Side-chain replacements in a nanobody against a universal stress protein

Target, universal stress protein: MPFERILVAVDGSESSNRALAKALELASLTGAELHALAVEGPLPAYAATVGEVDEVKREKDAFFRRLASGVRARADAAGVPIAVDIRPGHAAELIVRVAAERGADLIVLGRRGHFLRDHLLGSTADRVTESADCPVMIVK

Starting nanobody, numbered sequentially along the chain: QVQLQESGGGLVQPGGSLRLSCAASGTFSRNNWLGWYRQAPGKERELVASISSDGYPNYAESVEGRFTISRDNVKNTLYLQMNSLKPEDTAMYYCRDFKSSSWGQGTQVTVSS

The predicted pose of the binder on its target:
């Protein structure tokens, strides 16, 4: 069977939600093990004090807990088991590294988005496509 | 194809414990989730717990903290330890290999006084 272990990158955006939906469909059809990776980026520069760092960390933790809960809820509705992993790091590098660590034979990503800067999501997809040792699916 | 057979069900009082087993006729599929479903009379089959090939467990909210799923890849056996059983846990319990979409025949769990 092609695709035994699928890694999908999620960030809560509409683009990543469509990627998750496609990954769930594939896992359901193929029986592949599905793993979701949420990448926790660095703290913003404006969080310079200890108090500001603590507040930003609490906000990020809450965001990623809600993201993971939403991912699990969608997987449950689809009848597909999912592991959810939240890791700090740079998105493209971490996606490729986690895919290798977990033996993924497919990476599923959303296409270039329209967040703070259009290039952030697009450059992640480009860099993953260049660096990955397995097929990469970009979901529009 | 994997043939699955559940065992370990029975009649137990509320608060009691049971350990369900699911044996595979060969080896479980590599890189696969295994799971336990249950079906009470008049209800749809629902997922109770699942476990990945590397041991990552998921639980339904209704059983979290009371049930523990585990797998032994050497013995090719899936387990469900059920503690603090309640009457609402009464159901036929099924083992599933998500890769092959195989189901077992089920084992009955009945929790009553």
């Amino acid at each position: 069977m092609p695709f035994e272990r699928i890694l999908v990158a999620v960030d809560g955006s509409e683009s990543s939600n469509r990627a998750l939906a496609k990954a769930l469909e594939l896992a359901s059809l193929t029986g592949a093990e599905l793993h979701a990776l949420a990448v926790e980026g660095p703290l913003p520069a404006y969080a310079a004090t200890v108090g500001e760092v603590d507040e930003v960390k609490r906000e990020k933790d809450a965001f990623f807990r809600r993201l993971a809960s939403g991912v699990r809820a969608r997987a449950d509705a689809a009848g597909v088991p999912i592991a959810v992993d939240i890791r700090p790091g740079h998105a493209a590098e971490l996606i490729v590294r986690v895919a290798a660590e977990r033996g993924a034979d497919l990476i599923v990503l959303g296409r270039r988005g329209h967040f703070l800067r259009d290039h952030l999501l697009g450059s992640t997809a480009d860099r993953v496509t260049e660096s990955a040792d397995c097929p990469v699916m970009i979901v529009k | 194809q994997v043939q699955l057979q559940e065992s370990g069900g029975g009649l137990v009082q509320p608060g009691g414990s049971l350990r369900l087993s699911c044996a595979a006729s060969g080896t479980f599929s590599r890189n696969n989730w295994l799971g336990w479903y249950r079906q009470a009379p008049g209800k749809e089959r629902e997922l109770v717990a699942s476990i990945s090939s590397d041991g990552y467990p998921n639980y339904a909210e209704s059983v979290e903290g009371r049930f523990t799923i585990s797998r032994d890849n050497v013995k090719n056996t899936l387990y469900l330890q059920m503690n603090s059983l309640k009457p609402e846990d009464t159901a036929m319990y099924y083992c599933r290999d998500f890769k092959s979409s195989s189901w077992g025949q089920g084992t009955q769990v009945t929790v009553s006084s």

All structures and binding effects described here are computed rather than measured.

Mutant 1. Problem: Binder Asn32, in CDR1, hydrogen-bonds to target Glu33 through its backbone. How would p.Asn32Gly change engagement with the target? Solution: It is predicted to strengthen engagement, and this mutant becomes the reference, the best design so far, on which further replacements are made. Glycine keeps the backbone bond. With no side chain, it may let the loop settle more easily against the target.

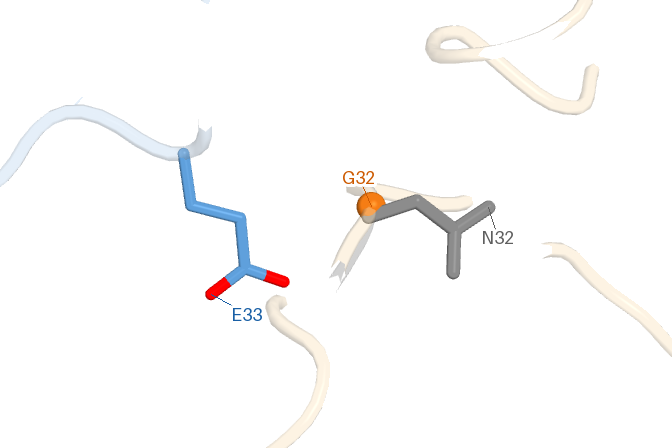
The p.Asn32Gly site beside target Glu33, with the old side chain in gray, the new residue in orange and the target in blue. Each close-up shows one of several predicted models, with close polar atoms joined by dashes; the description keeps to bonds found in a majority of the models.

Mutant 2. Problem: Binder Ser53, in CDR2, hydrogen-bonds to target Arg5 and Glu33, and its backbone also bonds to Glu33. Should p.Ser53Gly be considered a gain-of-binding variant? Solution: No, it is predicted to lose binding, so Ser53 stays. Only the backbone bond survives, which suggests that the serine hydroxyl does useful work against these charged strand residues.

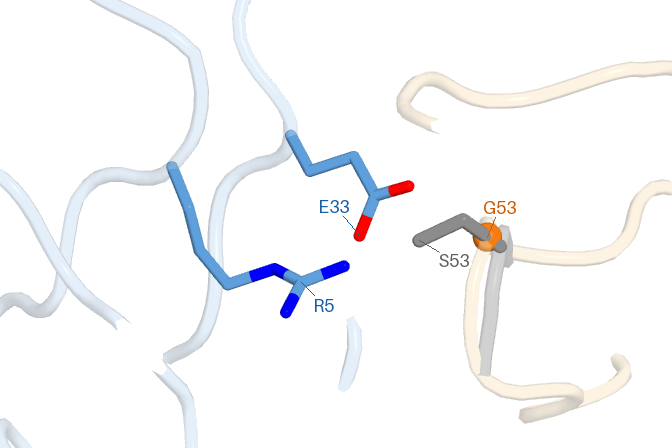
The p.Ser53Gly site with target Arg5 and Glu33.

Mutant 3. Problem: The same binder serine reaches both the positive Arg5 and the negative Glu33 of the target. Does p.Ser53Asp make the binder stick better? Solution: No, predicted binding is far worse, and the reference stands. The mutant cannot be placed reliably on the target, so its contacts are unknown. Repulsion between the new carboxylate and Glu33 is a plausible cause.

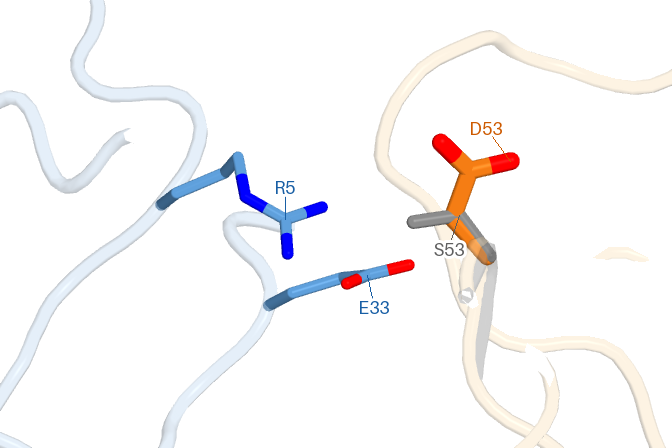
The p.Ser53Asp mutant laid onto the earlier design's pose, with target Arg5 and Glu33.

Mutant 4. Problem: Binder Asp54, in CDR2, forms a salt bridge with target Arg102 while lying near the like charge of target Glu33. Is p.Asp54Ile affinity-enhancing, affinity-reducing or affinity-neutral? Solution: Affinity-reducing, by prediction, and Asp54 is kept. Isoleucine rests against target His35, but that contact and the relief from repulsion apparently fail to repay the lost salt bridge.

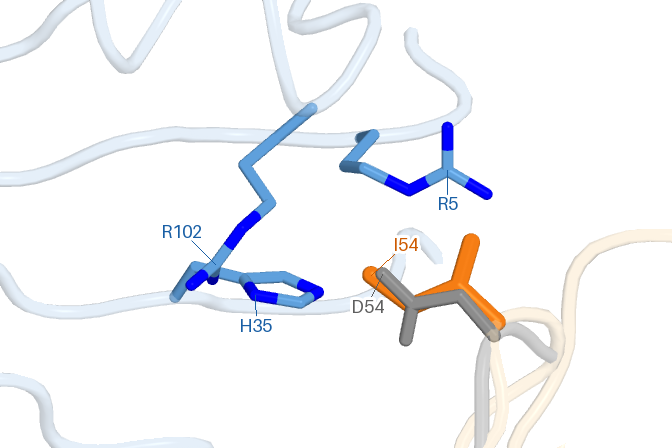
The p.Asp54Ile site with target Arg5, His35 and Arg102.

Mutant 5. Problem: Binder Asn31, in CDR1, hydrogen-bonds to target Glu4 and lies against target Arg5. How would p.Asn31Ser change engagement? Solution: It leaves modelled engagement about the same and is not carried forward. Serine keeps the bond to Glu4 and gives up the contact with Arg5, so asparagine probably gains little from that contact.

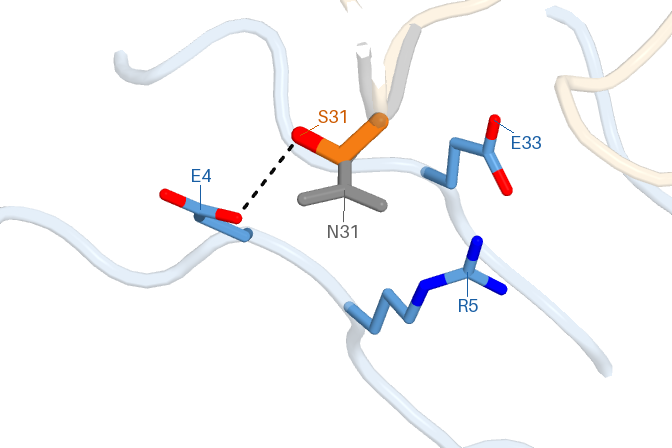
The p.Asn31Ser site with target Glu4, Arg5 and Glu33.

Mutant 6. Problem: Binder Gly32 meets target Glu33 through a backbone hydrogen bond. Should p.Gly32Phe be considered a gain-of-binding variant? Solution: No, the computed loss of binding is large, and glycine remains. No trustworthy bound arrangement emerges. Since glycine also outperforms asparagine, a likely explanation is that there is little room for a side chain where this backbone approaches the target.

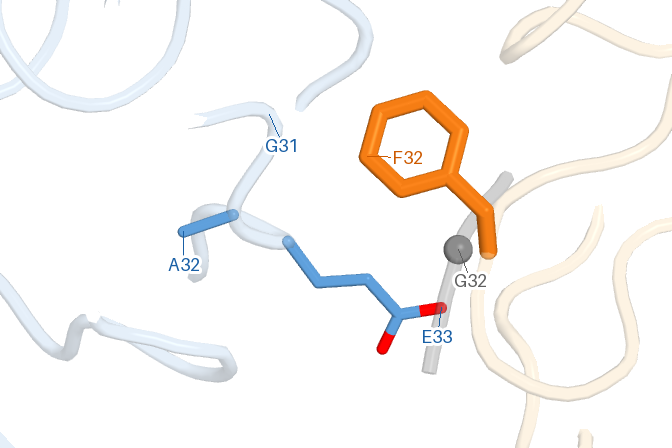
The p.Gly32Phe site with target Gly31, Ala32 and Glu33.

Mutant 7. Problem: Binder Phe98, in CDR3, sits against Pro81 in a target loop. In your view, does p.Phe98Ile make the binder stick better? Solution: No, it makes predicted binding worse, so Phe98 is retained. Isoleucine still touches Pro81, but a flat aromatic face may cover the proline ring better than a branched aliphatic chain does.

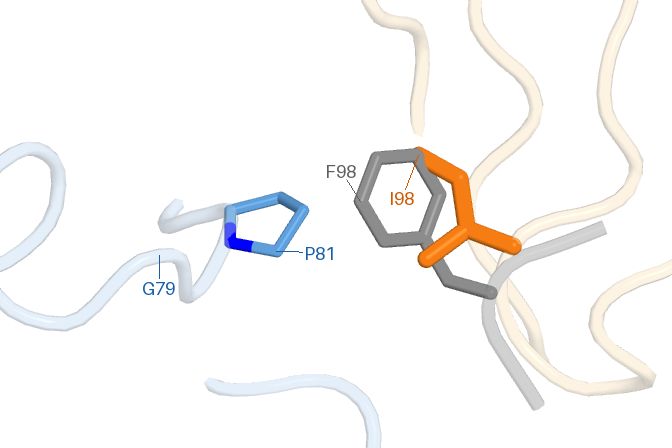
The p.Phe98Ile site with target Gly79 and Pro81.

Mutant 8. Problem: Binder Asn31 still bonds to target Glu4 and touches target Arg5. How would you categorise the effect of p.Asn31Tyr on affinity? Solution: It is computed to be affinity-enhancing, and the mutant becomes the reference, carrying Tyr31 with Gly32. Tyrosine lies against both Glu4 and Arg5. The hydrogen bond to Glu4 disappears, as does the one from binder Ser53 to Arg5, so broad contact between the ring and these long side chains seems to outweigh the lost bonds.

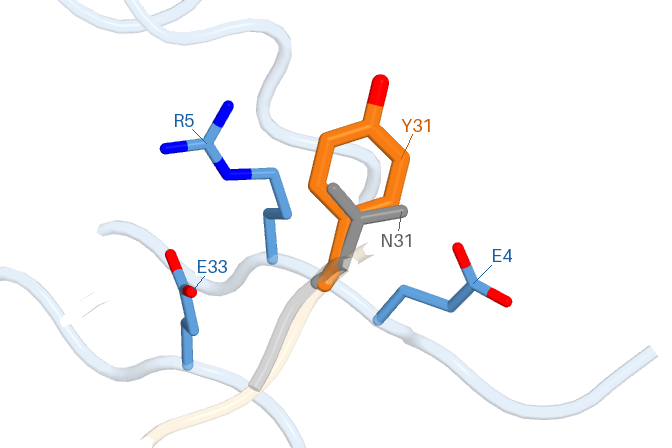
The p.Asn31Tyr site with target Glu4, Arg5 and Glu33.

Mutant 9. Problem: Binder Ser52, in CDR2, only grazes target Glu33. How would p.Ser52Asp change engagement? Solution: It is expected to weaken engagement and is set aside. Asp52 gains a salt bridge with target Arg102 but sits near Glu33, while binder Asp54 is no longer close to that glutamate. Another carboxylate in this acidic neighbourhood may cost more than the bridge returns.

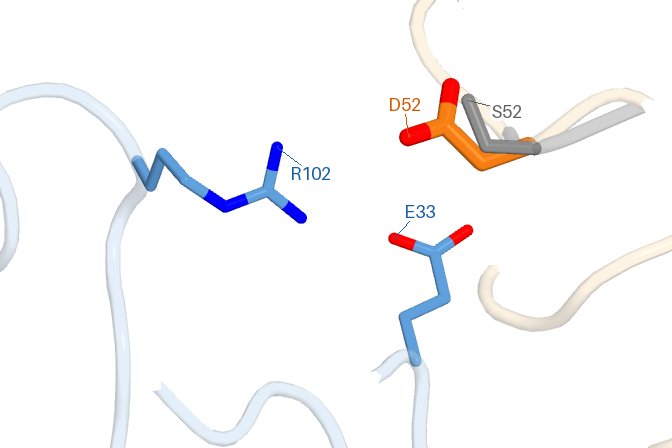
The p.Ser52Asp site with target Glu33 and Arg102.

Mutant 10. Problem: Consider binder Ser52 again, with its faint contact to target Glu33. Is p.Ser52Asn a gain-of-binding variant? Solution: Yes, it is predicted to gain binding, and Asn52 joins Tyr31 and Gly32 in the reference. Asparagine merely brushes target Glu33 and Ala83, so the contacts do not explain the gain. The contrast with the similarly shaped aspartate suggests that staying neutral matters here.

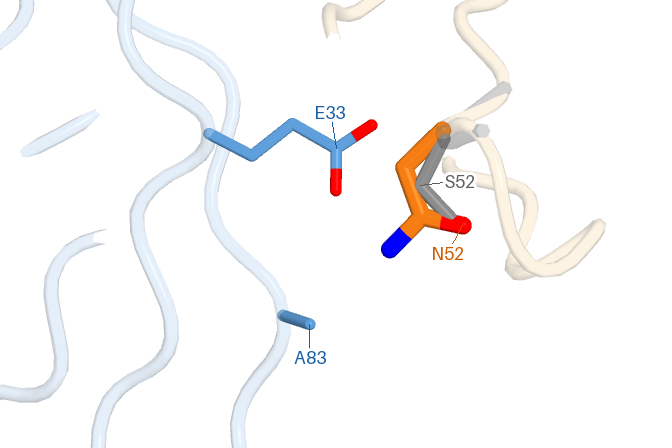
The p.Ser52Asn site with target Glu33 and Ala83.

Mutant 11. Problem: In this reference, binder Asp54 forms salt bridges with target Arg5 and Arg102 and lies near target Glu33. Does p.Asp54Gln make the binder stick better? Solution: No, modelled binding is much worse, and aspartate stays. Glutamine hydrogen-bonds to the side chain and backbone of Arg102, and binder Trp33 gains a bond to the backbone of target Pro81. As with isoleucine, neutral contacts appear to be a poor substitute for a negative charge beside the arginines.

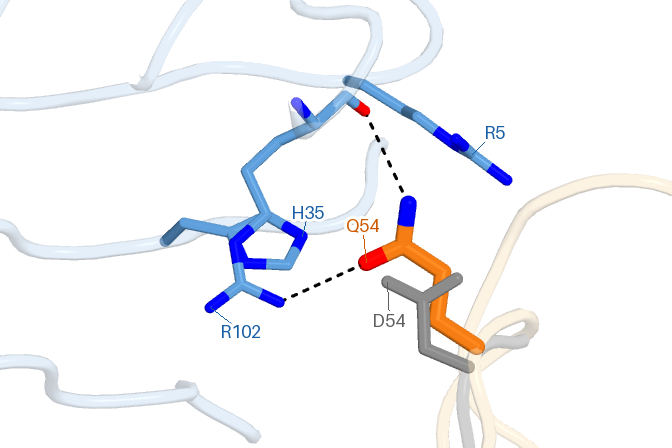
The p.Asp54Gln site with target Arg5, His35 and Arg102.

Mutant 12. Problem: Binder Pro57, in CDR2, makes no lasting contact with the target. Does p.Pro57Thr enhance affinity, reduce it or leave it alone? Solution: It is roughly affinity-neutral in the prediction, so the reference keeps proline. Threonine finds no consistent partner either, which may explain the tolerance. Binder Trp33 gains a hydrogen bond to the backbone of target Pro81, without evident benefit.

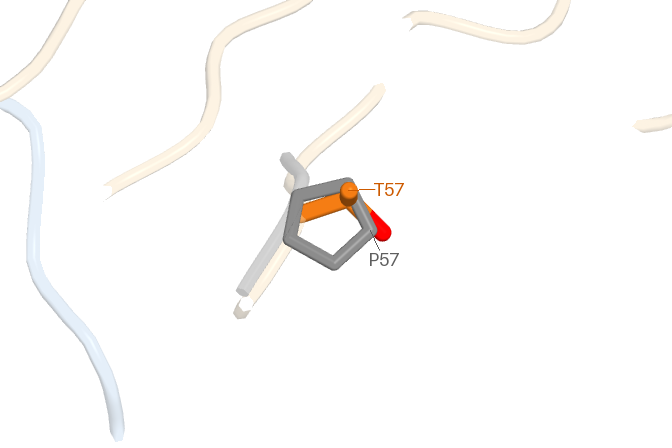
The p.Pro57Thr site, with no target residue near enough to draw.

Mutant 13. Problem: Binder Tyr56, in CDR2, rests on target Ala83 and hydrogen-bonds to target Arg72 and the backbone of target Val84. How would p.Tyr56Met change engagement? Solution: It greatly weakens computed engagement, and tyrosine is kept. Methionine preserves the Ala83 contact but makes neither bond. The tyrosine hydroxyl, held by a rigid ring within reach of both a helix and a strand, probably accounts for much of the difference.

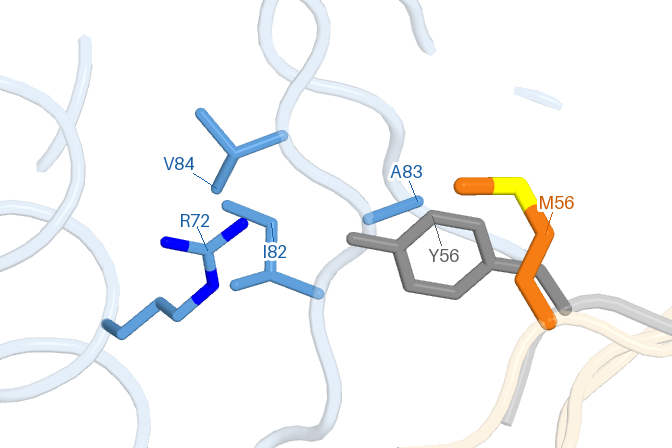
The p.Tyr56Met site with target Arg72, Ile82, Ala83 and Val84.

Mutant 14. Problem: Binder Asn52 lightly touches target Glu33 and Ala83. Should p.Asn52Thr count as a gain-of-binding variant? Solution: No, it is predicted to lose binding heavily, and Asn52 remains. The modelled complex is too uncertain to assign contacts. Unlike serine, aspartate and asparagine, threonine branches at its beta carbon, which might crowd or distort this loop.

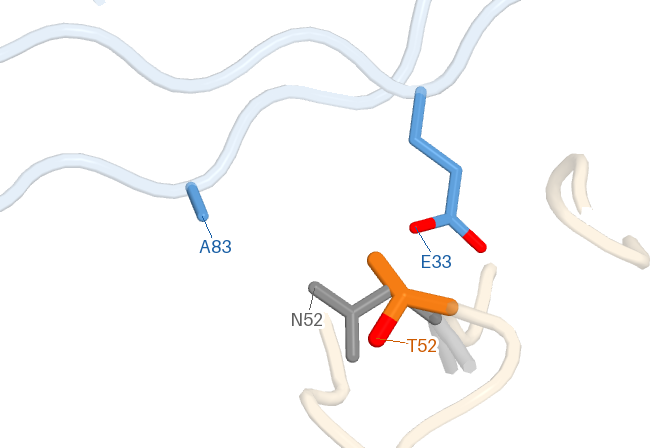
The p.Asn52Thr site with target Glu33 and Ala83.

Mutant 15. Problem: Binder Arg30, in CDR1, has no regular partner on the target. Does p.Arg30Lys make the binder stick better? Solution: No, predicted binding stays roughly where it was, and the reference is unchanged. Lysine keeps the positive charge and likewise forms no persistent contact, so the interface presumably changes little.

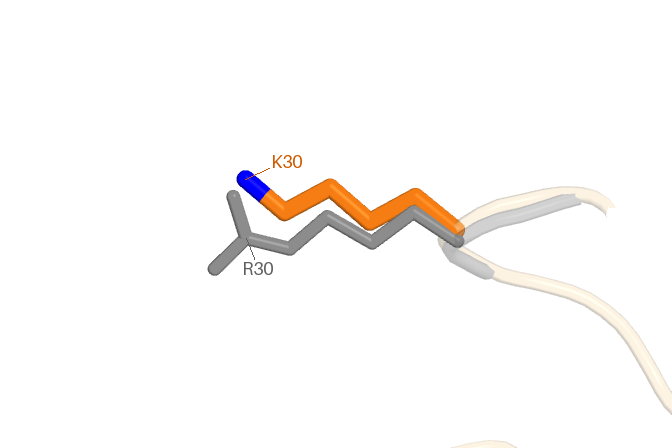
The p.Arg30Lys site, with no target residue close enough to show.

The best design overall carries p.Asn31Tyr, p.Asn32Gly and p.Ser52Asn. It is predicted to bind far better than the starting nanobody, with moderate confidence in the modelled interface.

Final nanobody: QVQLQESGGGLVQPGGSLRLSCAASGTFSRYGWLGWYRQAPGKERELVASINSDGYPNYAESVEGRFTISRDNVKNTLYLQMNSLKPEDTAMYYCRDFKSSSWGQGTQVTVSS

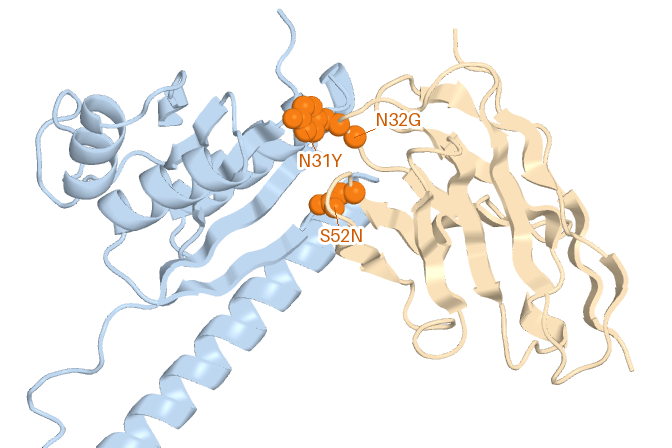
The whole final complex, with the target in pale blue, the binder in pale orange and the side chains that differ from the start as orange spheres.

Around target Glu4, Arg5 and Glu33, the predictions favor an aromatic ring at binder position 31, glycine at 32, a neutral asparagine at 52 and serine's hydroxyl at 53. They favor a negative charge at 54, facing target Arg5 and Arg102. Along target residues 81 to 84, they favor phenylalanine at binder position 98 against Pro81, and tyrosine at 56, which covers Ala83 and bonds to target Arg72 and Val84.

Binder Trp33, Ser50 and Asn58 also contact that stretch, and binder Lys99 reaches target Phe3, Thr30 and Gly31, but no mutant tests these positions. The predictions argue against bulk at binder position 32, acids at 52 or 53 beside target Glu33, and threonine at 52. They also discourage removing the hydroxyl at 53, the charge at 54 or the aromatic side chains at 56 and 98.